Interviewer: The target is an HMA domain-containing protein from Actinomycetota.

Target sequence: MSISVEVQVIGMTCGHCVSAVTEEVSGVAGVTGVDVDLAAGRVTITSESGFDLDEVEAAIAEAGYSLA

Starting binder: SNNIEVKLLMFDEDGKIVLPFKVTAFIEEARAKAERIRQIIIDIARREARGREVEVIPQGEDGRFNIKFGPGMKMVPDVKRILNKIMAAVAQQ

Here is the predicted structure of the unmutated complex.
């Protein structure tokens, strides 16, 4: 079983933010995949077990951005 | 596998739709479970609103629905809590 959650992220305006967001969000427990759509400002997070959106929000903040 | 799409709609104090925080959950699951999982999502959303306004609106006949939160809900903390509980419940299926 696979769960995917899409979140809107504010402030992603350049290519290096894809790497930063991917690295930080991939470190969240339960996350098995991260896809960043820079043009849309959207991050898709995949998990088989689920994850804590509070931890994802913290990871995005650590990368320098914020949930929309 | 069938996809289940959940869209969360946020409303401000005046009842207007505000989109500062969008979360869309897509759940890939075997067709035989799709209806049960949809009902679990609806039940959790209603329960976790704790008497505040929340409305579950079917989007046609293909298993999509919207969850409409009333102005008494805190937009970000309540939405995250509800989605965390939805993900936990779905993961147990």
């Amino acid at each position: 079983m696979s769960i995917s959650v899409e979140v809107q992220v504010i402030g992603m305006t350049c290519g290096h933010c894809v790497s930063a967001v991917t690295e930080e969000v991939s470190g969240v427990a339960g996350v098995t995949g991260v896809d960043v759509d820079l043009a849309a400002g959207r991050v898709t997070i995949t998990s088989e077990s689920g994850f804590d959106l509070d931890e994802v929000e913290a990871a995005i903040a650590e990368a320098g951005y914020s949930l929309a | 596998s069938n996809n289940i799409e959940v869209k969360l709609l946020m409303f401000d104090e005046d009842g207007k739709i505000v989109l500062p925080f969008k979360v869309t959950a897509f759940i890939e699951e075997a067709r035989a479970k799709a209806e049960r999982i949809r009902q679990i999502i609806i039940d959790i959303a209603r329960r976790e609103a704790r008497g505040r306004e929340v409305e579950v609106i079917p989007q046609g006949e293909d298993g999509r629905f919207n969850i409409k939160f009333g102005p008494g809900m805190k937009m970000v903390p309540d939405v995250k809590r509800i989605l965390n509980k939805i993900m936990a419940a779905v993961a147990q299926q």

All structures and outcomes here are computed predictions, not measurements. How does the binder mutation Phe21Arg fare?

Designer: It ranks lower than the start. The binder's Phe21, on strand 3, has no lasting contact with the target, yet with arginine there the binder cannot be placed reliably. The aromatic ring may support the binder's own fold.

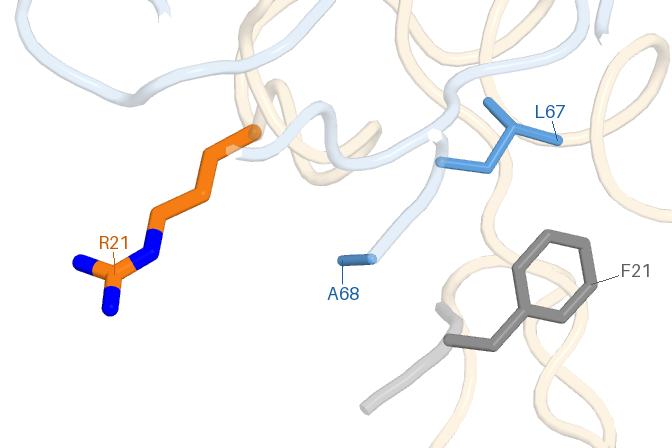
Phe21Arg overlaid on the earlier pose, with the old side chain gray, the new one orange, and target Leu67 and Ala68 blue. Dashes in these pictures mark polar contacts in a single prediction; the text goes by what most predictions agree on, which may be fewer bonds.

Interviewer: What about Ala25Ser/Leu83Pro/Ala91Arg?

Designer: That also ranks lower, with no dependable binding arrangement. In the starting binder, Ala25 makes no stable contact, while on helix 2 Leu83 rests against target Leu53 and Ala91 against target Ser49. Proline could break that helix, though its effect is not isolated.

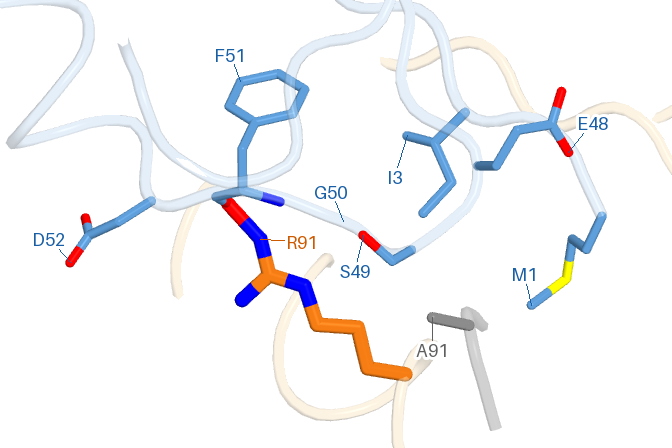
Ala91Arg with target Met1, Ile3 and Glu48 through Asp52.

Interviewer: And Phe21Met/Phe26Lys?

Designer: It ranks below the start, and its placement is uncertain. The binder's loop residue Phe26 only grazes target Ser2, and Phe21 has no regular partner, so direct contacts explain little.

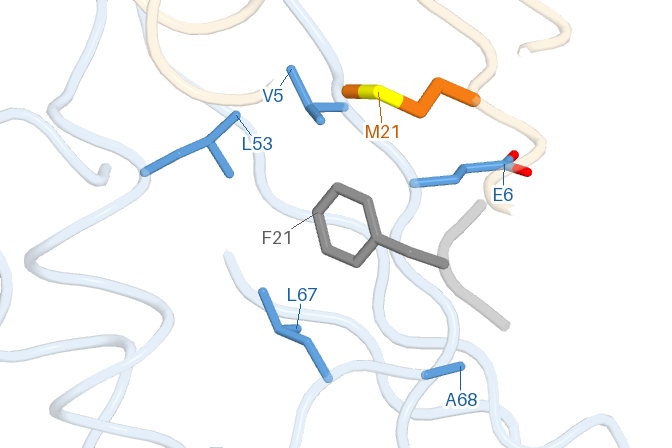
Phe21Met overlaid on the earlier pose, with target Val5, Glu6, Leu53, Leu67 and Ala68.

Interviewer: How does Val23Arg/Phe26His/Lys80Arg compare?

Designer: This candidate ranks lower and finds no convincing pose. The binder's Lys80 originally lies against target Leu53 and forms salt bridges with target Asp54 and Glu57, while Val23 brushes target Val5. Arginine preserves the charge at position 80, so the trouble may lie with the other mutations.

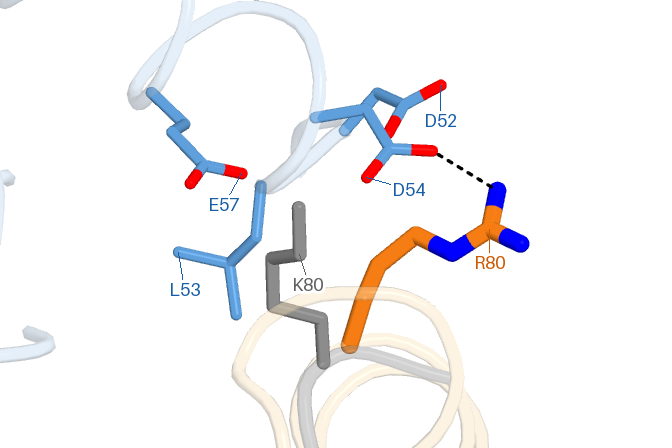
Lys80Arg with target Asp52, Leu53, Asp54 and Glu57.

Interviewer: What happens with Leu9Ser/Ile27Arg?

Designer: It ranks far higher and becomes the best design so far. Neither original loop residue holds the target; afterward, Ser9 skims target Glu6 and Arg27 stays free. The binder shifts, however. On strand 1, Ile4 gains packing with target Met1 and a backbone hydrogen bond to target Ser2, and Val6 meets target Ile3, while Ala91 leaves target Ser49. Better seating of strand 1 plausibly explains the gain.

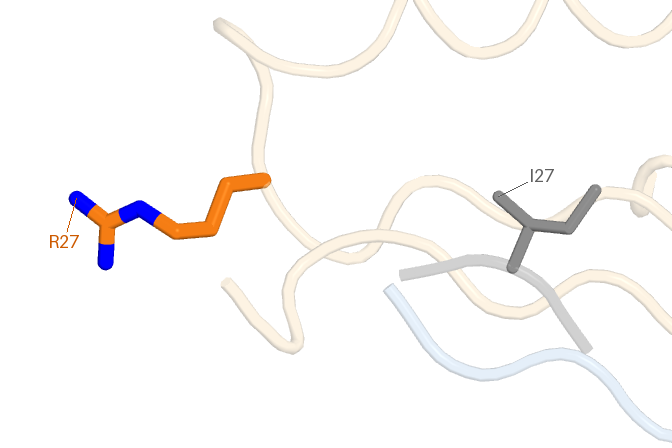
Ile27Arg with the old binder overlaid on the new pose and no target residue nearby.

Interviewer: With both carried forward, what does Asp12Glu do?

Designer: The ranking is essentially unchanged, so it is not kept. Neither acid engages the target from this spot on strand 2. Elsewhere, the binder's Lys80 gains packing with target Asp54, and Val6 loses it with target Ile3.

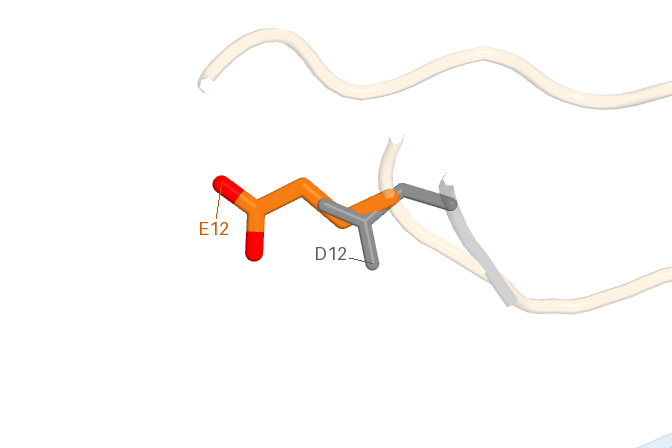
Asp12Glu, with no target residue close enough to draw.

Interviewer: And the combination Asp12Glu/Ile17Val/Arg27Ile?

Designer: It ranks higher, and all three mutations carry forward. None of these positions holds the target before or after, so contacts do not explain the gain. Since position 27 is isoleucine again, Ser9 looks like the useful part of the earlier pair.

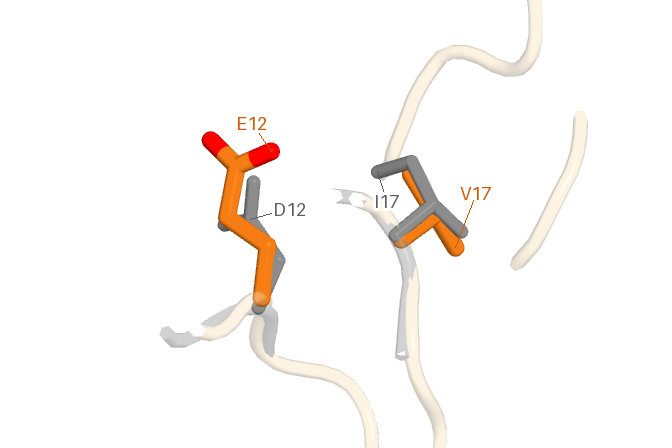
Asp12Glu and Ile17Val, with no target residue nearby.

Interviewer: Where does Glu5His/Val76Leu/Asn84Lys land?

Designer: Far lower than the best design so far. The binder's Asn84 hydrogen-bonds to target Asp52 and the backbone of target Leu53; lysine trades that for a salt bridge with target Asp54. His5 bonds to target Ser2 and Ser4, where Glu5 only grazed the former, and position 76 moves from target Ala68 to Leu67. The binder's Met10 and Phe11 also lose packing. The new polar contacts apparently cannot offset these losses.

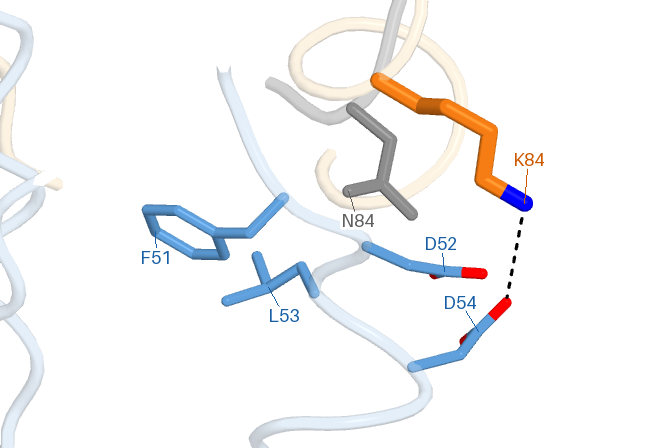
Asn84Lys with target Phe51, Asp52, Leu53 and Asp54.

Interviewer: What about Leu8Asp alone?

Designer: That ranks lower. Leu8, on binder strand 1, pairs its backbone with target Ser4 and Glu6 and lays its side chain against target Val5. Aspartate keeps only the bond to Glu6, and the binder's Val6 and Met10 lose contacts too. A charge probably suits this nonpolar spot poorly, loosening the strand pairing.

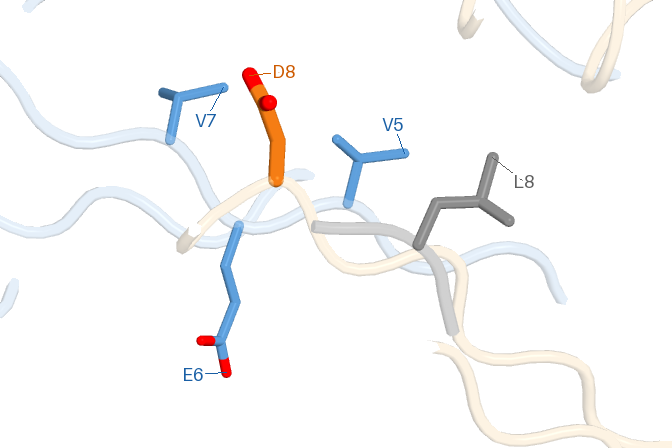
Leu8Asp with the old binder overlaid on the new pose, beside target Val5, Glu6 and Val7.

Interviewer: And Leu8Arg/Met87Phe?

Designer: The pair ranks far lower, with no trustworthy pose. Besides changing Leu8, it replaces the binder's Met87, which nestles among target Ile3, Val5, Gly50, Phe51 and Leu53. A rigid ring may fit there less well than flexible methionine, but the charge at position 8 could also be responsible.

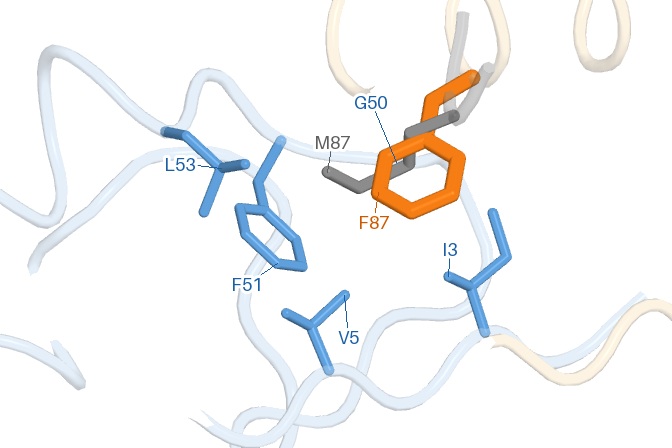
Met87Phe with target Ile3, Val5, Gly50, Phe51 and Leu53.

Interviewer: How does Asn84Ser/Ala91Ser do?

Designer: It ranks lower. The binder's Ser91 gains a hydrogen bond to the backbone of target Ser49, but Ser84 loses asparagine's bonds and hardly reaches target Leu53. Its helix neighbors Val76 and Leu83 lose packing as well. Serine may be too short at position 84 to anchor the helix.

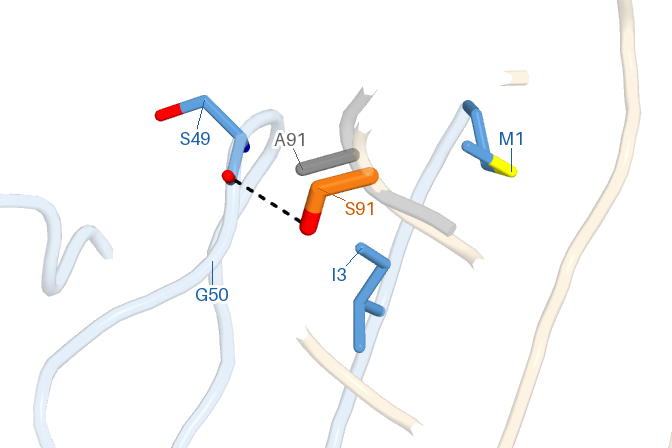
Ala91Ser with target Met1, Ile3, Ser49 and Gly50.

Interviewer: What comes of Leu8Arg/Leu83Phe/Val90Leu?

Designer: This candidate ranks much lower and cannot be placed with confidence. It alters the binder's nonpolar contacts at Leu8 with target Val5, Leu83 with target Leu53, and Val90 with target Met1 and Ile3. Added charge or bulk could each be at fault.

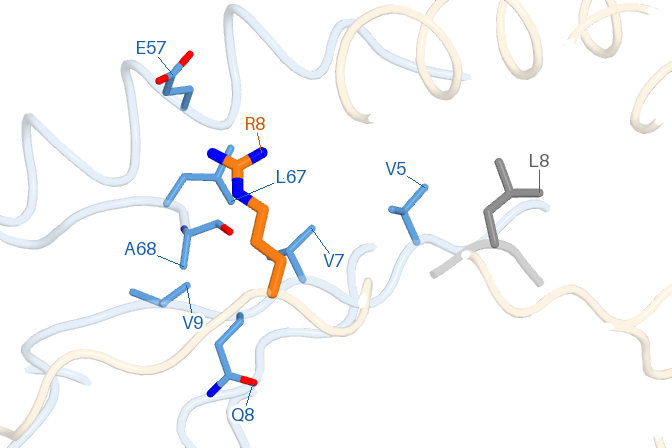
Leu8Arg overlaid on the earlier pose, with target residues including Val5, Val7, Glu57 and Leu67.

Interviewer: And Ile4Arg/Ser9Glu?

Designer: Far lower, again without a reliable pose. Arginine may spoil the fit of the binder's Ile4 against target Met1, and glutamate at position 9 may be repelled by target Glu6. The effects cannot be separated.

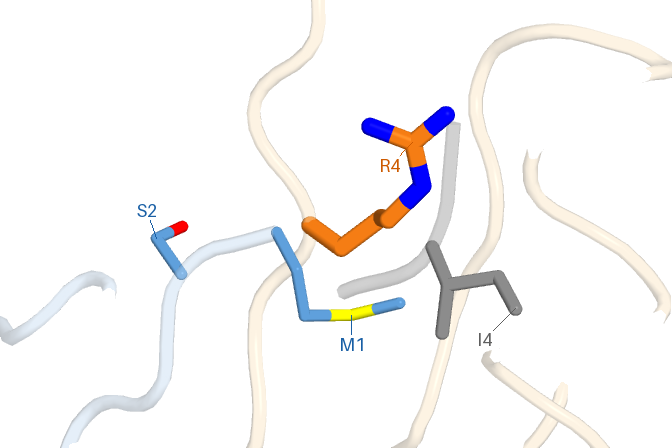
Ile4Arg with target Met1 and Ser2.

Interviewer: What does Met87His do by itself?

Designer: It drops the design far lower. Histidine keeps much of methionine's packing and adds a hydrogen bond to the backbone of target Phe51, but loses target Leu53. The binder's Val6 and Phe11 also shed contacts, although Ser9 settles against target Glu6. This hydrophobic patch seems to prefer a flexible, nonpolar side chain over an extra hydrogen bond.

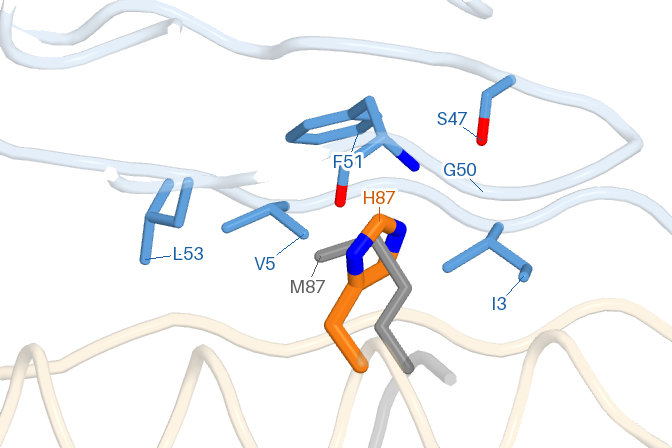
Met87His with target Ile3, Val5, Ser47, Gly50, Phe51 and Leu53.

Interviewer: How about Val6His/Val76Asn?

Designer: It ranks far lower. The binder's Val6 pairs its backbone with target Ser2 and Ser4, whereas His6 pairs with target Ser4 and Glu6, so the strand slides along its partner. Ile4 loses its hold on target Met1, and Asn76 exchanges packing on target Ala68 for a hydrogen bond to target Glu57. The altered register probably fits less well, whichever mutation drives it.

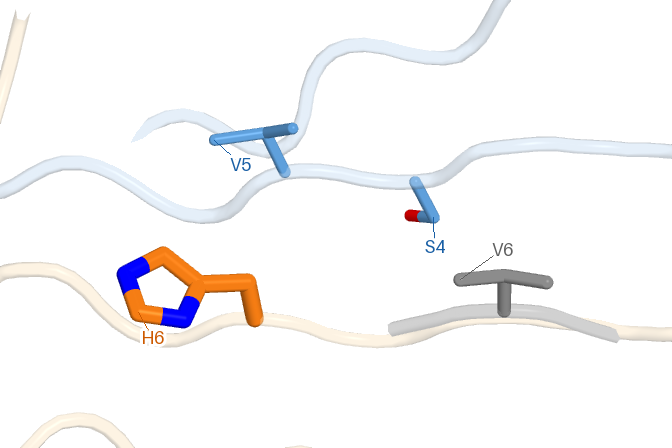
Val6His with the old binder overlaid on the new pose, beside target Ser4 and Val5.

Interviewer: And Met10Ala?

Designer: It ranks higher and is kept. The binder's loop residue Met10 makes a backbone bond with target Glu6 and touches target Val7 and Leu67, while alanine merely brushes Glu6. The binder's Phe11 and Met75 lose contacts too, and Ala91 regains target Ser49. These changes do not readily explain the gain; perhaps the smaller residue relieves loop strain.

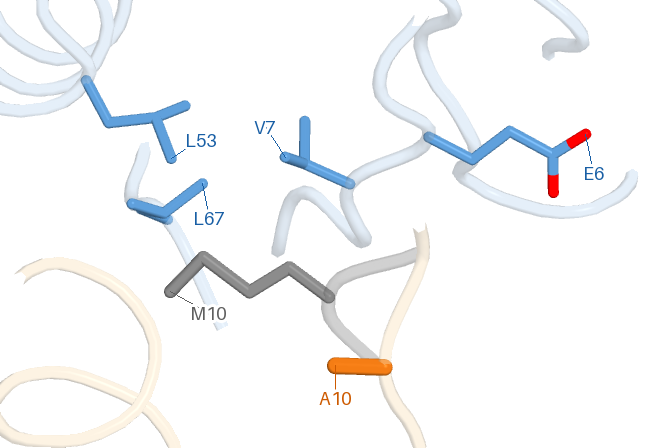
Met10Ala with target Glu6, Val7, Leu53 and Leu67.

Interviewer: Which design is best overall?

Designer: That one, carrying Leu9Ser/Met10Ala/Asp12Glu/Ile17Val. It ranks far higher than the start, and its interface is predicted with confidence.

Final binder: SNNIEVKLSAFEEDGKVVLPFKVTAFIEEARAKAERIRQIIIDIARREARGREVEVIPQGEDGRFNIKFGPGMKMVPDVKRILNKIMAAVAQQ

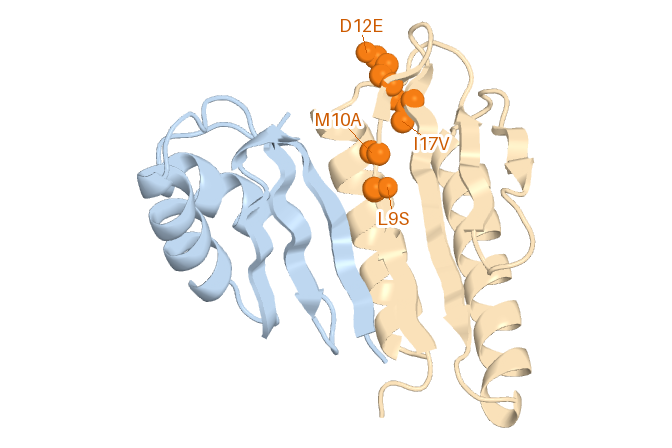
The final complex, with the target pale blue, the binder pale orange, and side chains that differ from the start as orange spheres.

Interviewer: What does this target want from a binder?

Designer: The predictions favor a strand and a helix working together. The binder's Ile4, Val6 and Leu8 pair their backbones with target Ser2, Ser4 and Glu6, while nonpolar side chains at positions 4 and 8 cover target Met1 and Val5.

On binder helix 2, they favor flexible, nonpolar Met87 against target Ile3, Val5, Phe51 and Leu53, supported by hydrophobic Val76, Leu83 and Val90 and a small Ala91. Positively charged Lys80 meets target Asp54 and Glu57, and the amide of Asn84 bonds to target Asp52 and the Leu53 backbone.

Small residues at binder loop positions 9 and 10 also appear favored. The predictions argue against charge at position 8 and histidine at 87. Less certainly, because those mutations come in combinations, they discourage replacing Phe21 or Asn84, putting proline in helix 2, or adding polar side chains at positions 4 and 6.